# Antibody recognition of a CopC domain-containing protein

The target is a CopC domain-containing protein from Pseudomonadota.

Target sequence: MPTNRTLLTISAVAAALLAGTAAQAHSKLVASTPAANATVAAPARLELRYDEKLSPKSRVELFMTAAPGKAAGSPMPIGVATTLGGDARTLITKPQKPLARGSYLIAWHAIATDGDRTDGTVRFVVR

Starting antibody Fv, with heavy (HC) and light (LC) chains each numbered sequentially: VH: QVQLVQSGAEMKKPGASVKVSCKASGYTSTRYTIHWVRQAPGQGLEWMGWISMYNGKTNYAQKFQDWVTMTRDTSINTAYMELRLRSDDTAVYYCARGQSPQQLTFWQDWGQGTLVTVSS VL: DIQMTQSPSFLSASVGDRVTITCRASQGIDLELAWYQQKPGKAPKLLIYAAFLLGRGVPSRFGGSGSGTEFTLTISSLQPEDFATYYCQQGYSTPITFGPGTKVEIK

Here is the predicted structure of the unmutated complex.
């Protein structure tokens, strides 16, 4: 199966137009800030919105995968804190320090209220 | 926590078909795919295809396209792989639970395997 | 189709050794690589996905690295339960393909 992360990545502006119409769809990422593959100024927080309610056991990890002017190496974990937004559908993740320029990968672990687990990634670049 | 339980071993002749079942248990919705992967004795792993438990769509490896049929019965959370057998199809057949087709492809949950022996 | 190779095919190691297994893809697969452990008569067990992320319940002695076409699995201190065959798997495009395996045996 080809990587389909780009098919699941929806810009924050267009995120209200959900592809899923059935209650049977699992936790589907419907919007991310930063958007997948975006180049952005260093965000103060990351937002991942899903098409169903999540458990507070859901987790988000952040990694720098390449620094500017450096070859990709072992990904470097970035300290973050994650909370579940008031709608119970948005994972809000704040880096503990401002993000440096470089390439990043968000690893997200959504757990729906029924215990269903879904894992995915979003990549972005900080300019 | 998902468990995948497969049907028992089968012994068949070339030209016959086998239908292997893979039942998901635990708190599992239909929001996943079932991949089928086989392993001939002493050999490596070979991907055969997947079926979506959500909508029944399939994707077969080209090698198996004219030989395999994957189906599902959502009322009992069960996927089926039916294969028209040739003499070199002796293998253990595994089912594995994947995410939706738009998600990363890796398999945390595997069935125990079903040995299908083809002898003339 | 994306061809996957592994090296070595076979290695002997002692408990406590650091073990490194290499996987190579015939074209770039970004980070879409998984590693599995398989013991005789058992289904494969996920170790690593997305090249470096640990599967559920996998001990931290397992680590993955690489991107593009070259990937490694490292076992930092080999344990008795780690003697098995290891497979890499690309998830970048169908058909999904596996490396031929690396058998790790007791020295």
């Amino acid at each position: 199966m080809p990587t389909n992360r780009t098919l699941l990545t929806i810009s924050a502006v267009a995120a209200a137009l959900l592809a899923g119409t059935a209650a049977q769809a699992h936790s589907k990422l419907v919007a991310s800030t930063p958007a997948a593959n975006a180049t952005v100024a260093a965000p103060a927080r990351l937002e991942l919105r899903y098409d169903e309610k999540l458990s507070p056991k859901s987790r988000v990890e952040l990694f720098m995968t390449a620094a500017p002017g450096k070859a990709a190496g072992s990904p470097m974990p970035i300290g973050v804190a994650t909370t579940l937004g008031g709608d119970a559908r948005t994972l809000i993740t704040k880096p503990q320090k401002p993000l440096a320029r470089g390439s990043y990968l968000i690893a997200w672990h959504a757990i729906a209220t029924d215990g269903d687990r879904t894992d995915g990634t979003v990549r972005f670049v900080v300019r | 926590q998902v468990q995948l339980v497969q049907s028992g071993a089968e012994m068949k002749k070339p030209g016959a078909s086998v239908k292997v079942s893979c039942k998901a248990s635990g708190y599992t919705s239909t929001r996943y795919t079932i991949h089928w992967v086989r392993q001939a004795p002493g050999q490596g792993l070979e991907w055969m295809g997947w079926i979506s438990m959500y909508n029944g769509k399939t994707n077969y490896a080209q090698k198996f396209q004219d030989w395999v049929t994957m189906t599902r019965d959502t009322s009992i959370n069960t996927a089926y792989m039916e294969l028209r057998l040739r003499s070199d199809d002796t293998a253990v057949y595994y089912c594995a639970r994947g995410q939706s087709p738009q998600q990363l492809t890796f398999w945390q949950d595997w069935g125990q395997g079903t040995l299908v022996t083809v002898s003339s | 189709d994306i061809q996957m190779t592994q090296s070595p095919s076979f290695l002997s190691a002692s408990v406590g050794d650091r073990v490194t297994i290499t996987c190579r893809a015939s074209q770039g697969i970004d980070l879409e690589l998984a590693w599995y452990q398989q013991k005789p008569g058992k289904a494969p067990k996920l170790l690593i996905y997305a090249a470096f992320l640990l599967g559920r319940g996998v001990p931290s002695r397992f680590g993955g690295s690489g991107s593009g076409t070259e990937f490694t699995l490292t076992i930092s201190s080999l344990q008795p339960e780690d003697f098995a065959t290891y497979y890499c798997q690309q998830g970048y495009s169908t058909p999904i393909t596996f490396g031929p395996g690396t058998k790790v045996e007791i020295k």

All structures and binding effects described here are predicted by computation rather than measured at the bench.

## 1. HC Y54K

HC Y54, in CDR-H2, rests against target Q24. With lysine in its place, predicted affinity for the target is maintained.

The lysine finds no lasting partner, and HC R31 now lies near the like-charged target K28. The ring's contact with Q24 appears dispensable. The starting design remains the current lead.

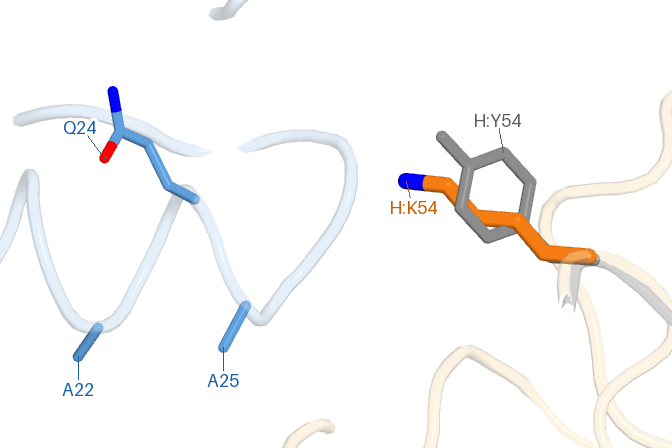
HC Y54K beside target A22, Q24 and A25, with the old side chain gray, the new one orange and target residues blue. The close-ups each come from a single predicted structure, whose polar contacts are dashed; a bond that most other predictions lack is treated as absent in the text.

## 2. HC L104F + LC L31P + LC Y49N

HC L104, in CDR-H3, lies against target G120. LC L31, in CDR-L1, grazes target L105, while the framework residue LC Y49 brushes target H109 and D119. Together, the changes seem to hurt modelled binding severely.

The antibody can no longer be placed reliably on the target. A bulkier ring, a backbone-restricting proline or the loss of tyrosine could each be responsible, and this design cannot separate them. None is kept.

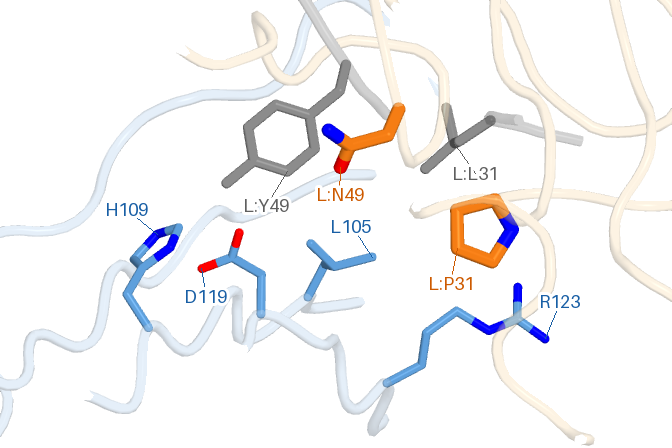
LC L31P and LC Y49N with target L105, H109, D119 and R123.

## 3. HC R31N

HC R31, in CDR-H1, forms salt bridges with target E52, D114 and D116 and hydrogen bonds with target A25 and H26. By the calculations, replacing it with asparagine appears to be neutral for binding.

The antibody shifts: asparagine settles against target K28, and LC L31 meets target R123. These contacts may offset the lost salt bridges, whose net value is often modest where water competes for the charges. Arginine stays.

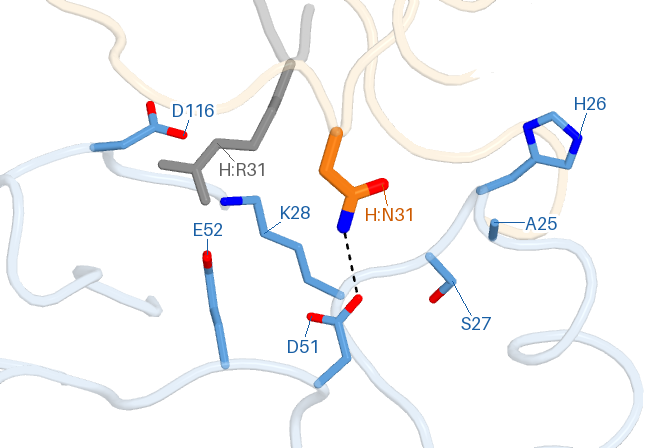
HC R31N among target A25, H26, K28, E52 and D116.

## 4. LC Y49E

LC Y49, in light contact with target H109 and D119, is now changed alone. With glutamate here, predicted affinity falls sharply.

No dependable binding arrangement emerges. Glutamate removes the aromatic ring and would put negative charge near target D119, and either could be costly. A faint contact can evidently belong to a sensitive position. The current lead keeps its tyrosine.

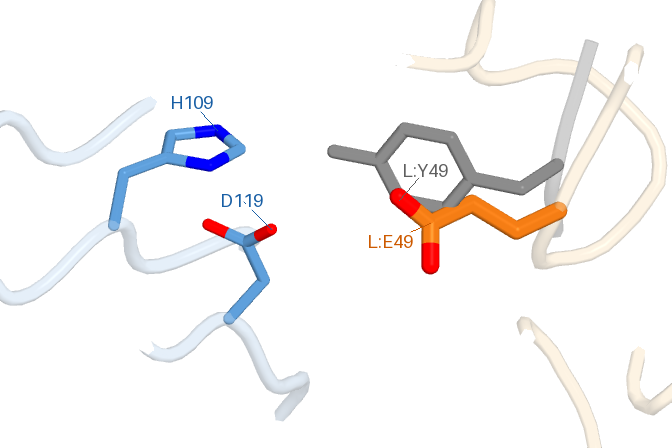
LC Y49E with target H109 and D119.

## 5. LC S93D

LC S93, in CDR-L3, has no persistent contact with the target. Aspartate here seems binding-neutral in the model.

The new side chain is also unpartnered, which probably explains why its charge is tolerated. The antibody moves and HC Q103 meets target T118, without net benefit. The change is set aside.

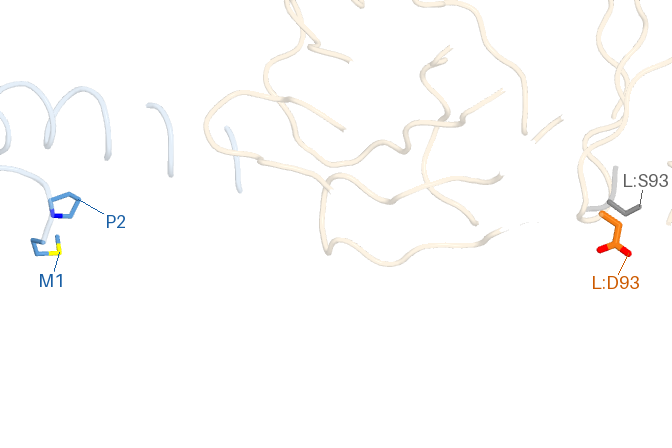
LC S93D with target M1 and P2.

## 6. HC R97K + LC Y92R + LC T94V

HC R97, in CDR-H3, forms a salt bridge with target D116, whereas LC Y92 and T94, in CDR-L3, have no regular target partners. The combination appears to leave computed binding about where it was.

None of the new residues engages the target steadily, and HC Q103 again meets target T118. Lysine preserves the charge but not the salt bridge, suggesting that this pairing is not essential. The current lead is unchanged.

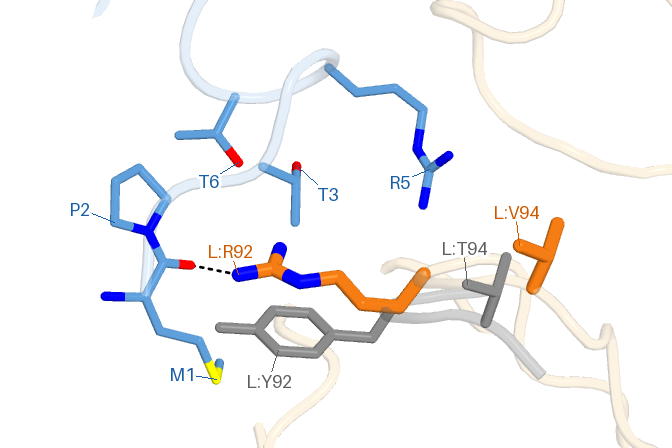
LC Y92R and LC T94V with target M1, P2, T3, R5 and T6.

## 7. LC Y92D

LC Y92, which has no lasting hold on the target, becomes aspartate. Predicted affinity holds level.

The antibody shifts, but aspartate gains no partner. Since designs with either charge here are tolerated, the position probably contributes little to recognition. Tyrosine is retained.

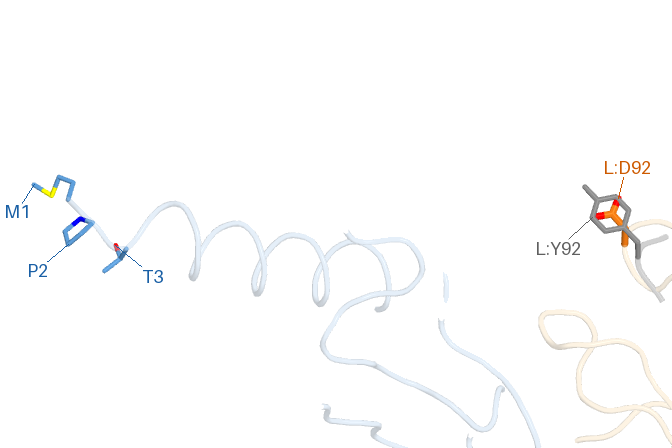
LC Y92D with target M1, P2 and T3.

## 8. HC R97L + LC E32L + LC F52R

HC R97 pairs with target D116, and LC E32, in CDR-L1, has no steady target partner. LC F52, in CDR-L2, nestles against target F63, P75 and L105. In the model, this set seems to damage binding badly.

The complex is too uncertain for contacts to be assigned. Putting a charged arginine against a hydrophobic patch is a plausible cause, although either leucine could also disturb the antibody's loops. The changes are dropped.

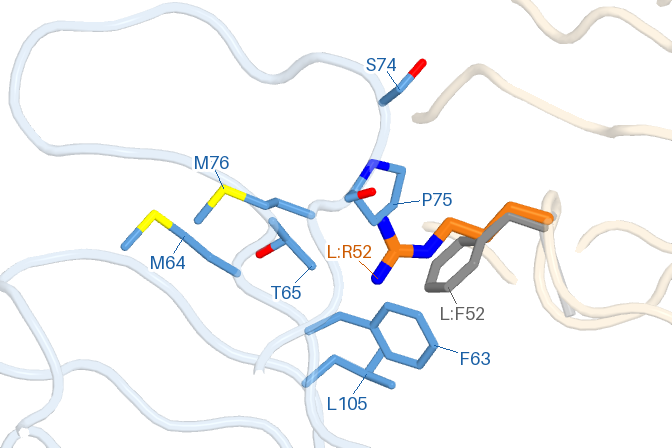
LC F52R, laid onto the earlier design's pose, with target F63, T65, P75 and L105.

## 9. HC T105K + LC L31N + LC Y49D

HC T105, in CDR-H3, makes no sustained target contact. LC L31 skims target L105, and LC Y49 just reaches target H109 and D119. With these replacements, expected affinity is greatly worsened.

Again there is no reliable placement. Every design that replaces LC Y49 has fared this way, and aspartate resembles the glutamate that sufficed alone. That change is the likeliest cause, though the others are not cleared. The current lead stands.

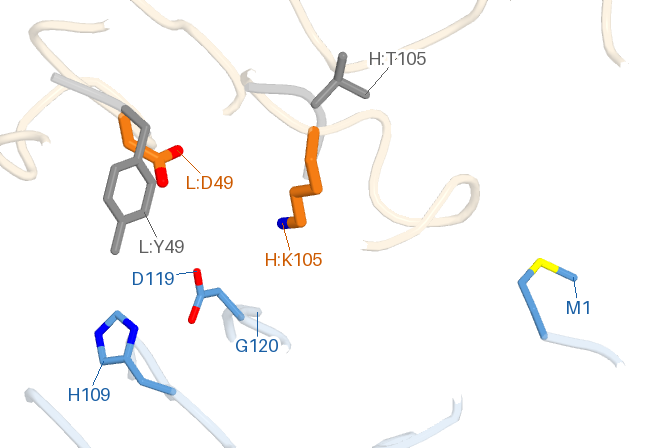
HC T105K and LC Y49D with target M1, H109, D119 and G120.

## 10. HC Q102N + HC T105V + HC Q108K

HC Q102, T105 and Q108 all belong to CDR-H3, and none touches the target consistently. Changing them together seems to help predicted binding.

HC K108 forms a salt bridge with target D119, while HC N102 and V105 remain unengaged. HC Q103 meets target T118, and HC R97 loses its bridge to target D116, but both also occurred in design 6 without net effect. The new charge pair is therefore the most plausible explanation, although no design isolates it. All three changes are carried into the current lead.

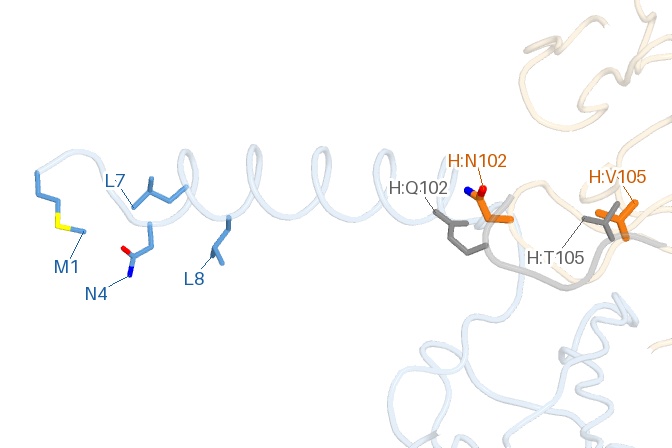
HC Q102N and HC T105V with target M1, N4, L7 and L8.

## 11. HC L104R + HC F106G + LC L53I

In CDR-H3, HC L104 covers target G120 and HC F106 grazes target D119. LC L53, in CDR-L2, sits against target F63 and A107. By the calculations, the combination appears to compromise binding.

Neither new HC residue holds a contact, and LC I53 keeps only target A107. As the antibody shifts, HC S29 meets target H26 and LC R56 meets target R117, but HC R31 loses its bridges to target E52 and D114. Poorer nonpolar packing may underlie the decline, though no single change can be blamed. Design 10 remains the current lead.

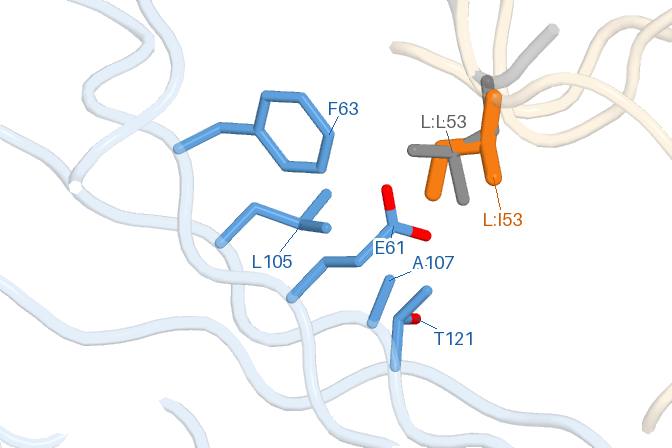
LC L53I with target E61, F63, L105, A107 and T121.

## 12. HC S100N

HC S100, in CDR-H3, touches target H26 only lightly in the current lead. With asparagine substituted, predicted affinity is worsened.

Yet asparagine presses against target A25 and hydrogen-bonds to the backbone of target H26, so the contacts do not explain the loss. The larger amide may cost more to accommodate and strip of water than it returns. Serine is kept.

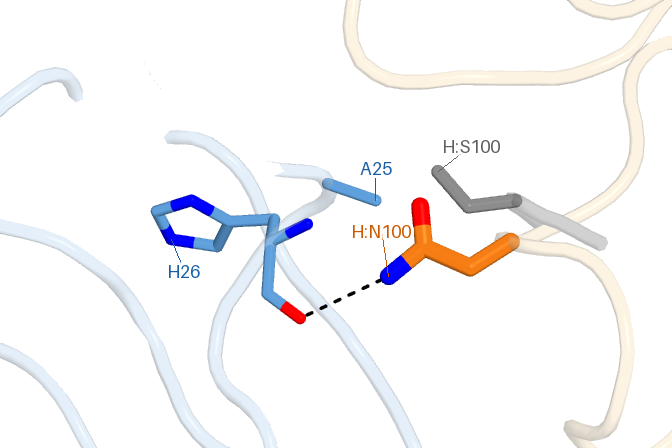
HC S100N with target A25 and H26.

## 13. HC Y27H + LC D30N + LC L31V

In the current lead, HC Y27 of CDR-H1 hydrogen-bonds to target D116. In CDR-L1, LC D30 forms a salt bridge with target R123, and LC L31 leans on the same arginine. The changes seem neutral for modelled binding.

HC H27 has no lasting contact, LC N30 holds target R123 by a hydrogen bond, and LC V31 lies against target L105. HC L104 leaves target G120. The new contacts may balance the losses, or the lost ones may matter little. Nothing is carried forward.

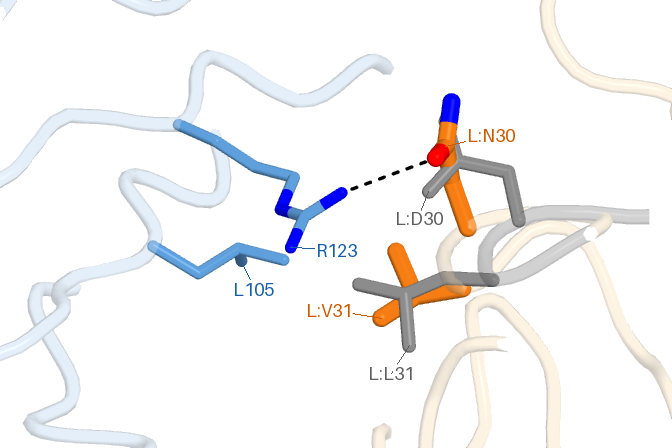
LC L31V and LC D30N with target L105 and R123.

## 14. LC L31I

LC L31, resting on target R123, is exchanged for its isomer. According to the prediction, isoleucine appears to boost binding.

It keeps the R123 contact, and the differences arise in CDR-L2: LC L53 gains target L105, while LC F52 trades target F63 for A72. Branching closer to the backbone may adjust how the light chain seats on the hydrophobic patch. Valine branches similarly and brought no gain, but it is smaller and came with other changes. This design becomes the current lead.

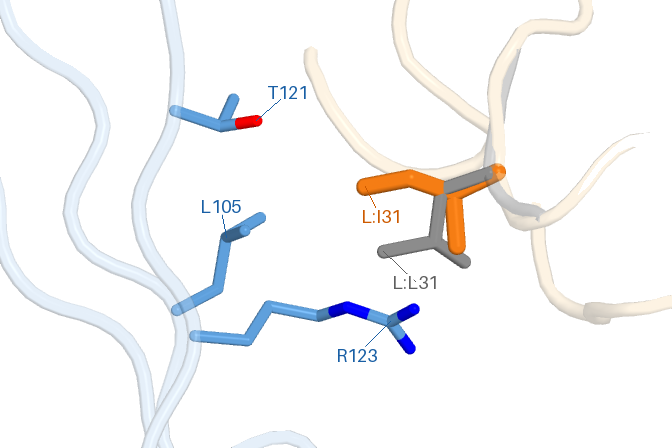
LC L31I, with the old binder laid onto the new pose, beside target L105, T121 and R123.

## 15. HC S52N + HC S100N + LC L53I

HC S52, in CDR-H2, has no regular target partner. HC S100 lies against target H26, and LC L53 spans target F63, L105 and A107. With these changes, computed affinity declines.

HC N52 stays unengaged, HC N100 merely brushes target Q24 and H26, and LC I53 again keeps only target A107. The antibody shifts and gains contacts, including a hydrogen bond from LC Y49 to target H109, but HC Y27 loses one to the backbone of target R117. HC S100N, unfavorable alone, probably contributes, and reduced packing by LC I53 may add to the cost. The changes are discarded.

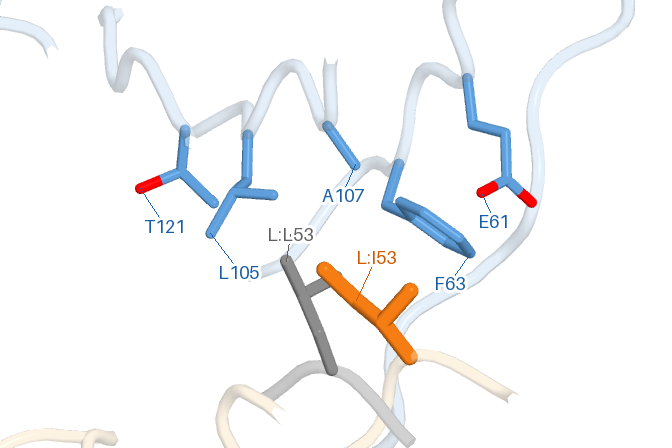
LC L53I among target E61, F63, L105, A107 and T121.

## 16. HC Q99P

HC Q99, in CDR-H3, lies against target D119 and hydrogen-bonds to its backbone. Proline here seems to hurt predicted binding greatly.

The antibody adopts a different binding arrangement, with the proline's backbone hydrogen-bonded to target H26. Proline has no hydrogen-bond donor and restricts loop shape, so it probably removes an anchor on the target strand. Glutamine is retained.

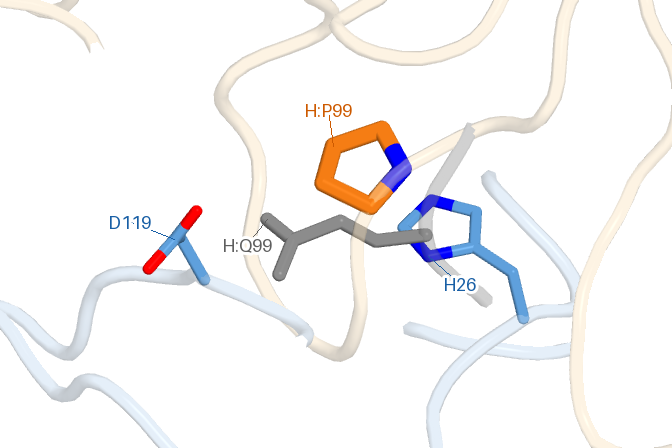
HC Q99P, with the old binder laid onto the new pose, beside target H26 and D119.

## The resulting design

The best overall is design 14, carrying HC Q102N + HC T105V + HC Q108K + LC L31I. It is predicted to bind far better than the starting antibody, and its interface is modelled with moderate confidence.

Final sequence: VH: QVQLVQSGAEMKKPGASVKVSCKASGYTSTRYTIHWVRQAPGQGLEWMGWISMYNGKTNYAQKFQDWVTMTRDTSINTAYMELRLRSDDTAVYYCARGQSPNQLVFWKDWGQGTLVTVSS VL: DIQMTQSPSFLSASVGDRVTITCRASQGIDIELAWYQQKPGKAPKLLIYAAFLLGRGVPSRFGGSGSGTEFTLTISSLQPEDFATYYCQQGYSTPITFGPGTKVEIK

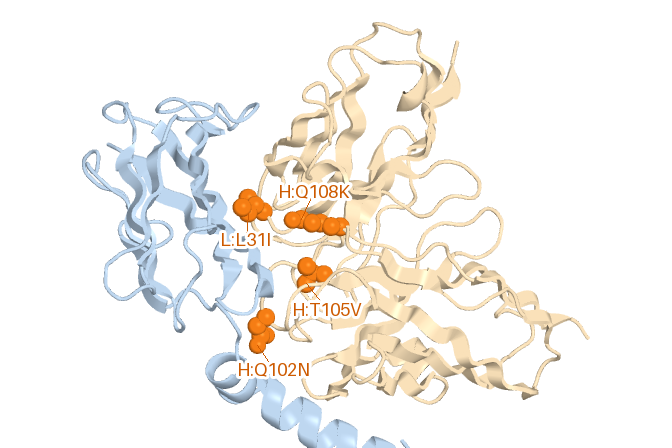
The whole final complex, with the target pale blue, the binder pale orange and side chains that differ from the start as orange spheres.

## What this target wants from a binder

Around the strand residues H109 and D119 of the target, the predictions favor tyrosine at LC 49, a hydrogen-bonding glutamine at HC 99 and probably a positive charge at HC 108. Beside target H26, they prefer the small serine at HC 100 to asparagine.

The target's hydrophobic surface around F63, P75, L105 and A107 appears to suit an aromatic ring at LC 52 and leucine at LC 53. Nonpolar HC L104 and F106 similarly cover target G120 and D119, although all four positions were changed only in combinations. At target R123, isoleucine is favored at LC 31, beside an acidic or polar LC 30.

The target's acidic E52, D114 and D116 pair with HC R31, but that arginine is replaceable in the model. The changes tried at HC 54 and LC 92 to 94 offer no predicted gain. Above all, the predictions argue against an acid at LC 49 and proline at HC 99 and, less certainly, against a charge at LC 52.